Student: What surface does this minibinder cover?

Tutor: A mostly helical face of an IS3 family transposase from Mammaliicoccus, where hydrophobic patches lie among charged side chains. All structures and outcomes here are computed predictions, untested by experiment.

Student: The target sequence is: MSAKKLTLEEQKEIEIYVLKVRDKYLEEESKKDKKAFKNATYKTIYDLKGEYPVKQLLQIFGIPKSNYYNWLNREPSKRDIENEALKKDILDIYHKSNETYGYRRIYHYIREELGKPVNHKRIQRLMNELGLKGQSHENKKE

The 72-residue starting binder is: SEEEERIEAELLAMPEEELYSLYYNYYRYLYEKHYDGGGDSPAVRLFSEAEAEKLARYVPVFNRLYLADDDQ

In binder helix 4, Tyr66 only grazes target Lys34 and Lys38. Is it true that changing tyrosine 66 to leucine leaves binding unaffected?

Tutor: No, predicted binding rises sharply, and this design becomes the parent for further substitutions. Leu66 nestles against target Lys34, Phe37 and Lys38, probably fitting between the ring and the lysines' hydrocarbon stems better than tyrosine.

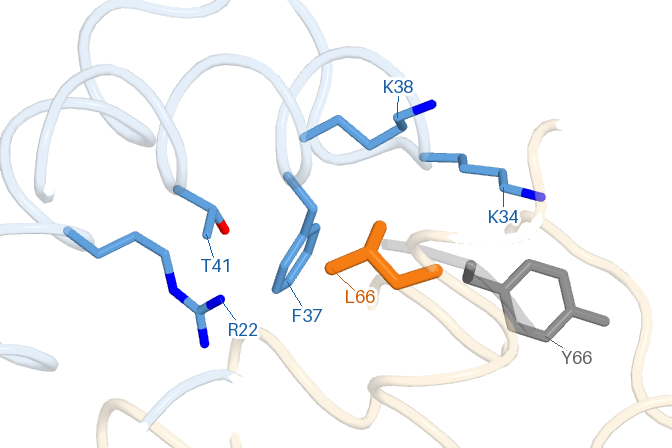
Tyrosine 66 to leucine near target Lys34, Phe37 and Lys38, with the old side chain gray, the new orange and target residues blue. Each close-up shows one of several predicted models, with close polar atoms joined by dashes; a bond that most other predictions lack is treated as absent in the text.

Student: Tyr27 in helix 2 contacts target Leu19, Arg22 and Phe37, and loop Asp69 pairs with target Lys38. Do tyrosine 27 to glycine and aspartate 69 to glutamine reinforce the interaction?

Tutor: Yes, it is predicted to be reinforced, making this the parent. Gln69 makes a backbone hydrogen bond with Lys38. Binder Tyr23 now reaches Arg22 and Phe37, perhaps using the vacated space.

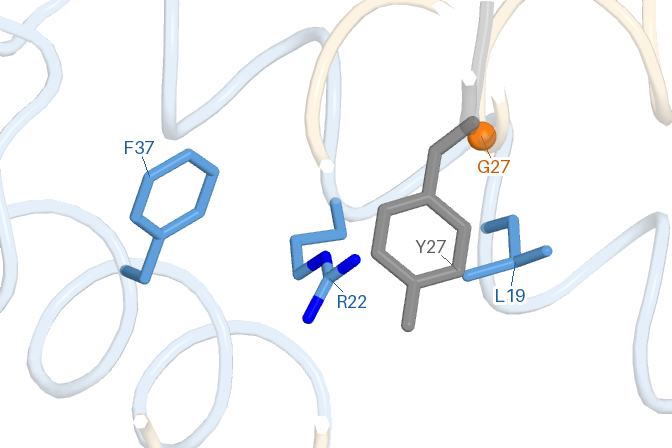
Tyrosine 27 to glycine, with target Leu19, Arg22 and Phe37.

Student: Leu67 in helix 4 touches target Phe37, Thr41, Phe61 and Ile63. With leucine 67 to tryptophan and glutamine 69 to aspartate, at that Lys38 contact, is binding kept, gained or lost?

Tutor: It is expected to be kept, and the parent stays. Trp67 extends to target Tyr42 and Pro64, but Asp69 makes little contact and binder Tyr23 leaves target Arg22, possibly cancelling any gain.

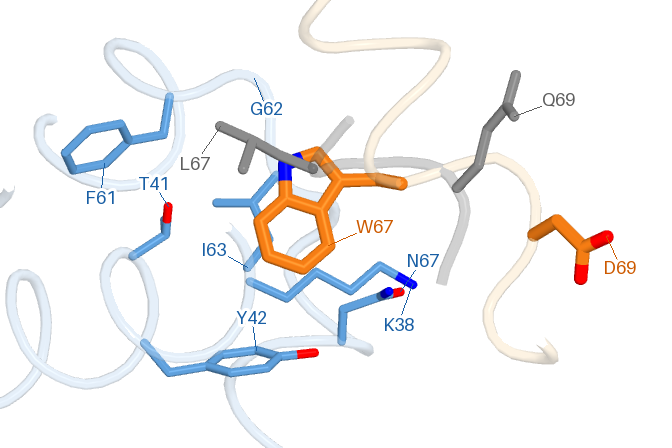
Leucine 67 to tryptophan and glutamine 69 to aspartate, with target Lys38, Tyr42 and Ile63.

Student: Gly27 hardly reaches target Leu19. Is glycine 27 to tyrosine stronger, weaker or no change?

Tutor: A weaker predicted binder. Tyr27 regains its contacts while binder Tyr23 loses target Arg22 and Phe37, suggesting that the two tyrosines compete.

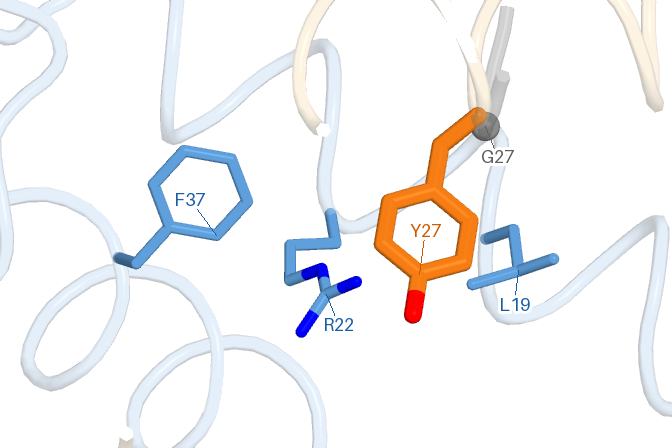
Glycine 27 to tyrosine, with target Leu19, Arg22 and Phe37.

Student: Tyr24 in helix 2 lies against target Leu26, Lys32 and Phe37, and Leu65 in helix 4 has a backbone hydrogen bond with target Lys34. Do tyrosine 24 to arginine and leucine 65 to asparagine compromise binding?

Tutor: Yes, severely in the prediction. No reliable binding arrangement emerges, so contacts cannot show which substitution is responsible.

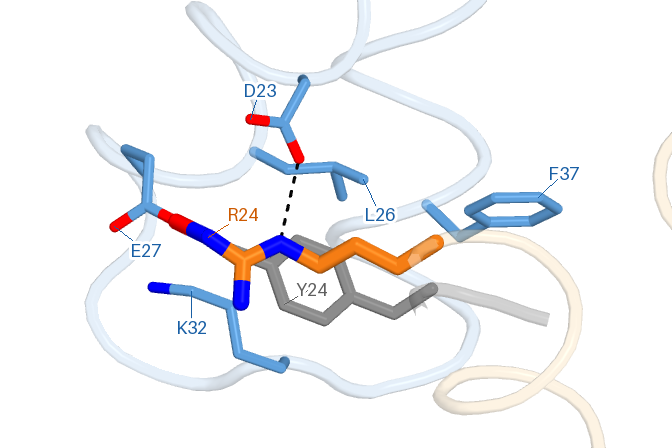
Tyrosine 24 to arginine, with target Leu26, Lys32 and Phe37.

Student: Tyr20 in helix 2 rests on target Lys32, Asp33, Lys34 and Phe37. Does tyrosine 20 to histidine, with leucine 65 to aspartate beside Lys34, weaken binding?

Tutor: Yes, predicted binding falls steeply, and the binder's placement becomes uncertain. Either the smaller polar ring or the new charge could be the cause.

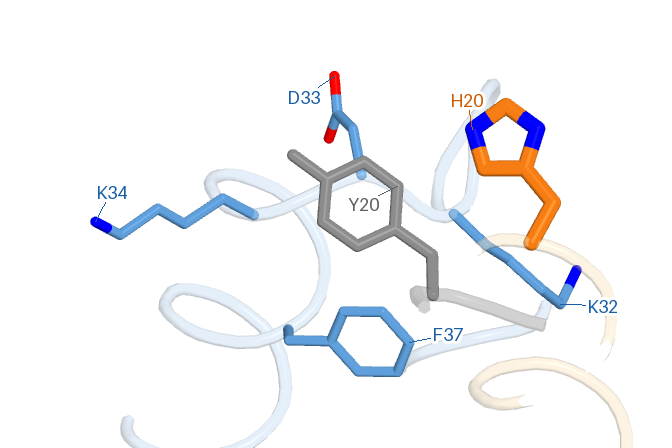
Tyrosine 20 to histidine, overlaid on the parent's pose, with target Lys32, Asp33, Lys34 and Phe37.

Student: In helix 2, Tyr23 touches target Arg22 and Phe37, Leu30 target Leu19, and Tyr35 target Ile16 and Lys20. Is binding unaffected by tyrosine 23 to methionine, leucine 30 to isoleucine and tyrosine 35 to valine?

Tutor: No, modelled binding drops greatly. Ile30 keeps Leu19, but Met23 loses Arg22 and Val35 loses Ile16. Those losses may contribute, as may the poor helix propensity of beta-branched residues.

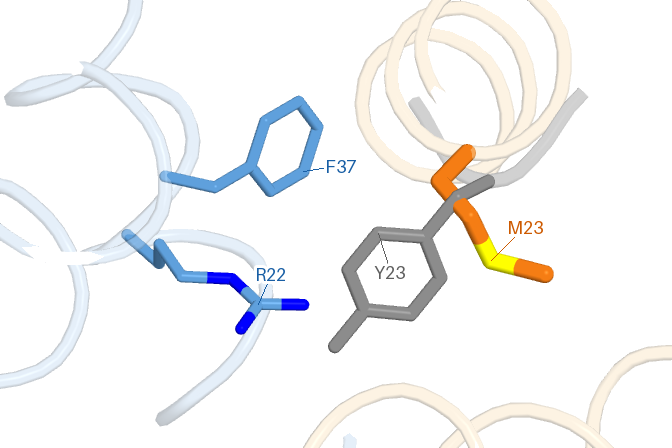
Tyrosine 23 to methionine, with target Arg22 and Phe37.

Student: Tyr23 and Leu67 both contact target Phe37, while loop Asp70 brushes target Lys38 and Asn67. Do tyrosine 23 to valine, leucine 67 to proline and aspartate 70 to glutamate reinforce the interaction?

Tutor: No, it is predicted to be badly undermined, leaving no dependable complex. Proline may disrupt helix 4, though its effect is not isolated.

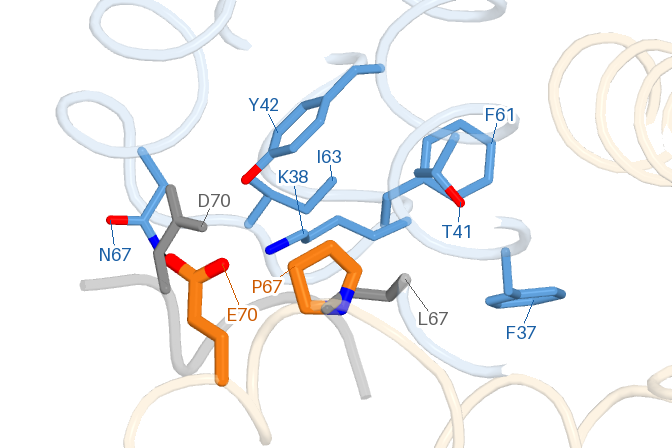
Leucine 67 to proline and aspartate 70 to glutamate, with target Phe37, Lys38 and Ile63.

Student: Tyr35 covers target Ile16 and Lys20, and Leu65 bonds to target Lys34. Do tyrosine 35 to leucine and leucine 65 to tyrosine keep, gain or lose binding?

Tutor: A large loss is expected, with no trustworthy contacts to explain it. Hydrophobicity alone seems insufficient at one or both positions.

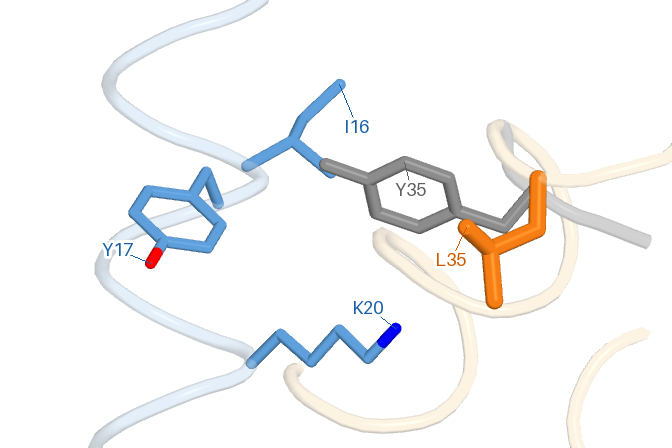
Tyrosine 35 to leucine, with target Ile16, Tyr17 and Lys20.

Student: Tyr24 meets target Leu26, His34 in helix 2 meets target Ile16, and Leu67 meets target Phe61. How would you sort tyrosine 24 to serine, histidine 34 to tyrosine and leucine 67 to tryptophan: stronger, weaker or unchanged?

Tutor: Essentially no predicted change, so the parent stays. Ser24 loses Leu26, Tyr34 adds target Glu13, and Trp67 reaches target Tyr42 and Pro64. Gains may balance losses.

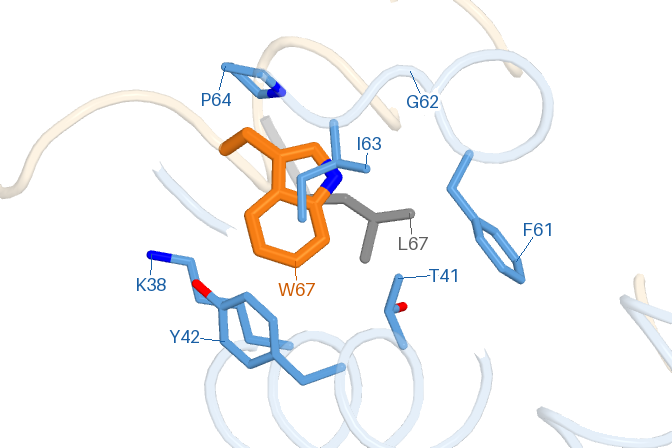
Leucine 67 to tryptophan, with target Tyr42, Ile63 and Pro64.

Student: Does tyrosine 20 to glutamate, replacing the ring against target Lys32, Asp33, Lys34 and Phe37, compromise binding?

Tutor: Yes, predicted binding is far poorer, without a settled pose. Glutamate probably sacrifices broad packing and brings a negative charge near Asp33, which the neighbouring lysines apparently cannot offset.

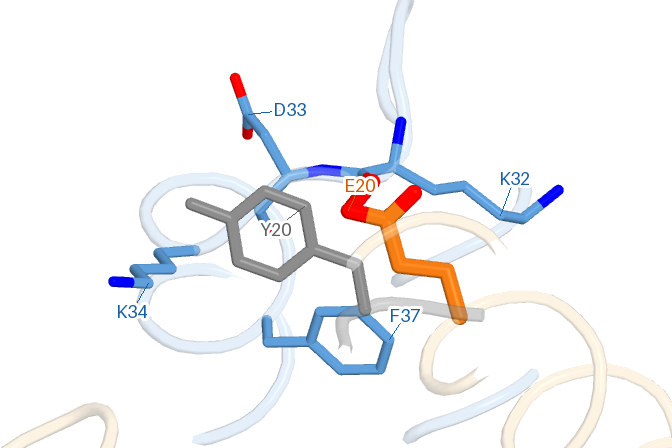
Tyrosine 20 to glutamate, with target Lys32, Asp33, Lys34 and Phe37.

Student: Tyr23 hydrogen-bonds to target Arg22 and leans on Phe37. Does tyrosine 23 to tryptophan weaken binding?

Tutor: Yes, drastically in the prediction, and the binder cannot be reliably placed. The larger ring may not fit.

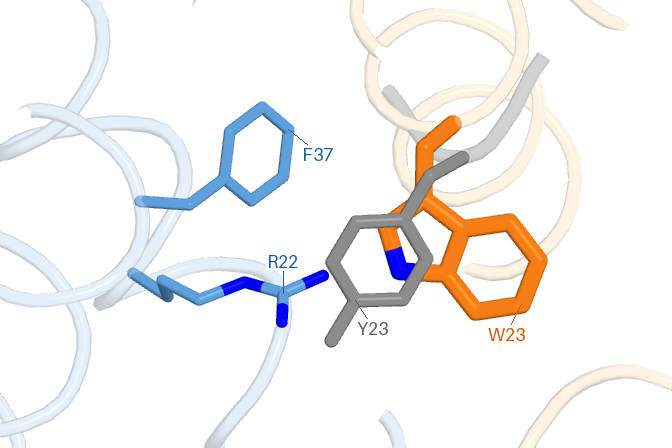
Tyrosine 23 to tryptophan, with target Arg22 and Phe37.

Student: Do tyrosine 35 to glutamine, at target Ile16 and Lys20, and leucine 65 to lysine, at target Lys34, leave binding unaffected?

Tutor: No, computed binding drops sharply, with no clear pose. Lost aromatic packing or repulsion between lysines could explain it.

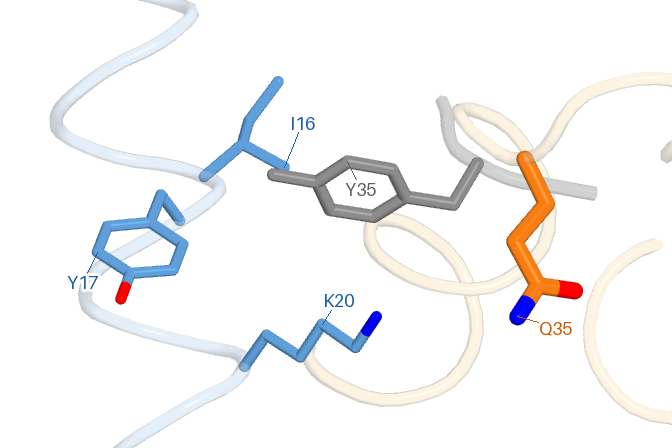
Tyrosine 35 to glutamine, overlaid on the parent's pose, with target Ile16, Tyr17 and Lys20.

Student: Tyr23 holds target Arg22, Gly27 skims target Leu19, and Leu67 sits by target Thr41 and Ile63. Do tyrosine 23 to phenylalanine, glycine 27 to tyrosine and leucine 67 to tryptophan reinforce the interaction?

Tutor: Yes, reinforcement is predicted, and this becomes the parent. Phe23 makes little contact, Tyr27 covers target Leu19 and Phe37, and Trp67 spans target Lys38, Thr41, Tyr42, Ile63, Pro64 and Asn67. Binder His34 and Asn63 regain hydrogen bonds to target Glu13 and the Phe61 backbone. Removing the hydroxyl at 23 may ease competition with Tyr27, but no substitution earns sole credit.

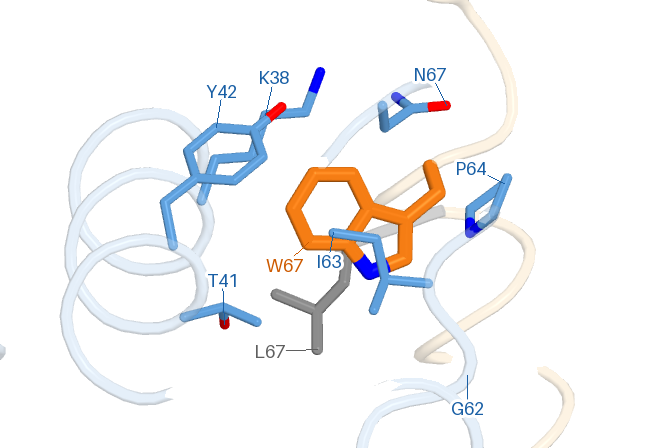
Leucine 67 to tryptophan, with target Lys38, Tyr42, Pro64 and Asn67.

Student: Trp67 fills that patch, and Leu66 adjoins target Lys34, Phe37 and Lys38. Is binding kept, gained or lost with leucine 66 to glutamine and tryptophan 67 to histidine?

Tutor: A heavy loss is expected. Gln66 makes only glancing contacts and His67 retains just target Ile63, suggesting that this surface needs hydrophobic bulk.

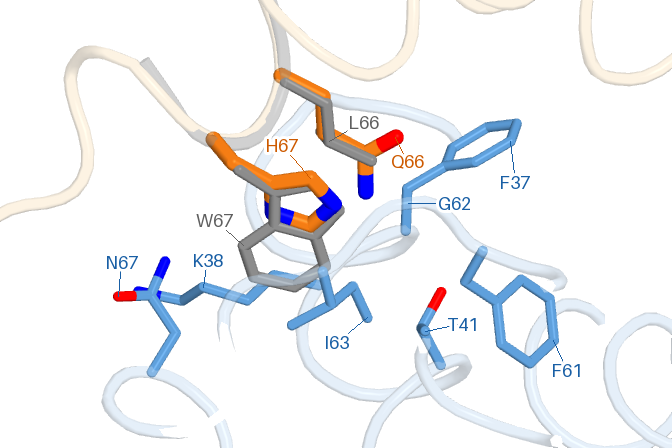
Leucine 66 to glutamine and tryptophan 67 to histidine, with target Phe37, Lys38 and Ile63.

Student: Tyr27 lies on target Leu19 and Phe37. Is tyrosine 27 to phenylalanine stronger, weaker or no change?

Tutor: No appreciable change is predicted, and the parent stays. Phe27 keeps both contacts, so the hydroxyl looks dispensable.

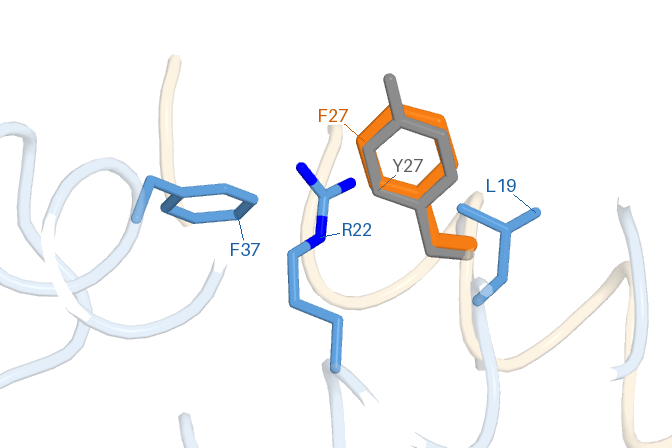
Tyrosine 27 to phenylalanine, with target Leu19, Arg22 and Phe37.

Student: Tyr20 touches target Asp33, Lys34 and Phe37, and Arg28 in helix 2 forms salt bridges with target Asp23 and Glu27. Do tyrosine 20 to phenylalanine and arginine 28 to lysine compromise binding?

Tutor: No, predicted binding about matches the parent, which is retained. Those contacts persist, probably because the ring and the positive charge do.

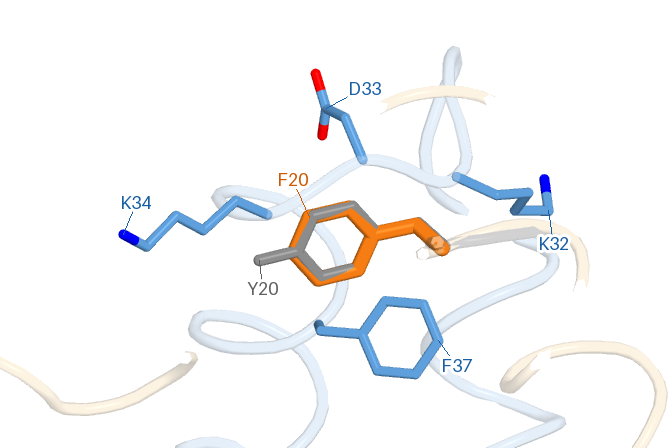
Tyrosine 20 to phenylalanine, with target Asp33, Lys34 and Phe37.

Student: Which design is best overall?

Tutor: The one carrying Phe23, Leu66, Trp67 and Gln69, with Tyr27 restored, is predicted to bind far better than the start: SEEEERIEAELLAMPEEELYSLFYNYYRYLYEKHYDGGGDSPAVRLFSEAEAEKLARYVPVFNRLLWAQDDQ

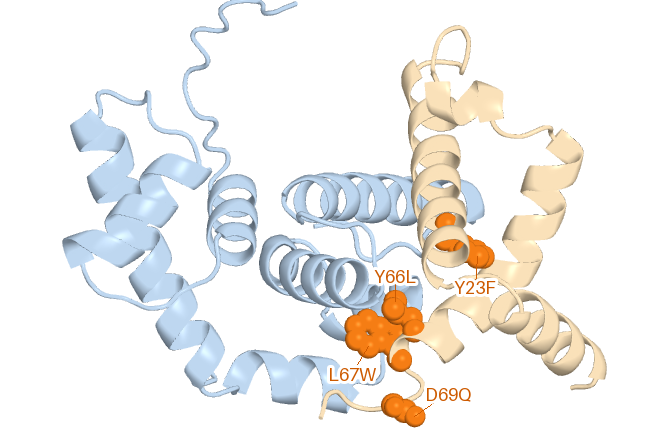
The final complex, target pale blue and binder pale orange, with side chains that differ from the start as orange spheres.

Student: What does this target want from a binder?

Tutor: The predictions favor hydrophobic packing around target Phe37. In binder helix 4, that means leucine at 66 and leucine or tryptophan at 67. In helix 2, they favor tyrosine or phenylalanine at 20, and at 27 when 23 is phenylalanine. The best design also keeps a positive charge at 28 facing target Asp23 and Glu27, with Tyr24, Tyr31, His34 and Tyr35 lining the same target helix.

They disfavor binder glutamate at 20, tryptophan at 23, tyrosines at both 23 and 27, and a polar pair at 66 and 67. Designs that replace Tyr35 or Leu65, or put proline at 67, also fare badly, though always alongside other substitutions.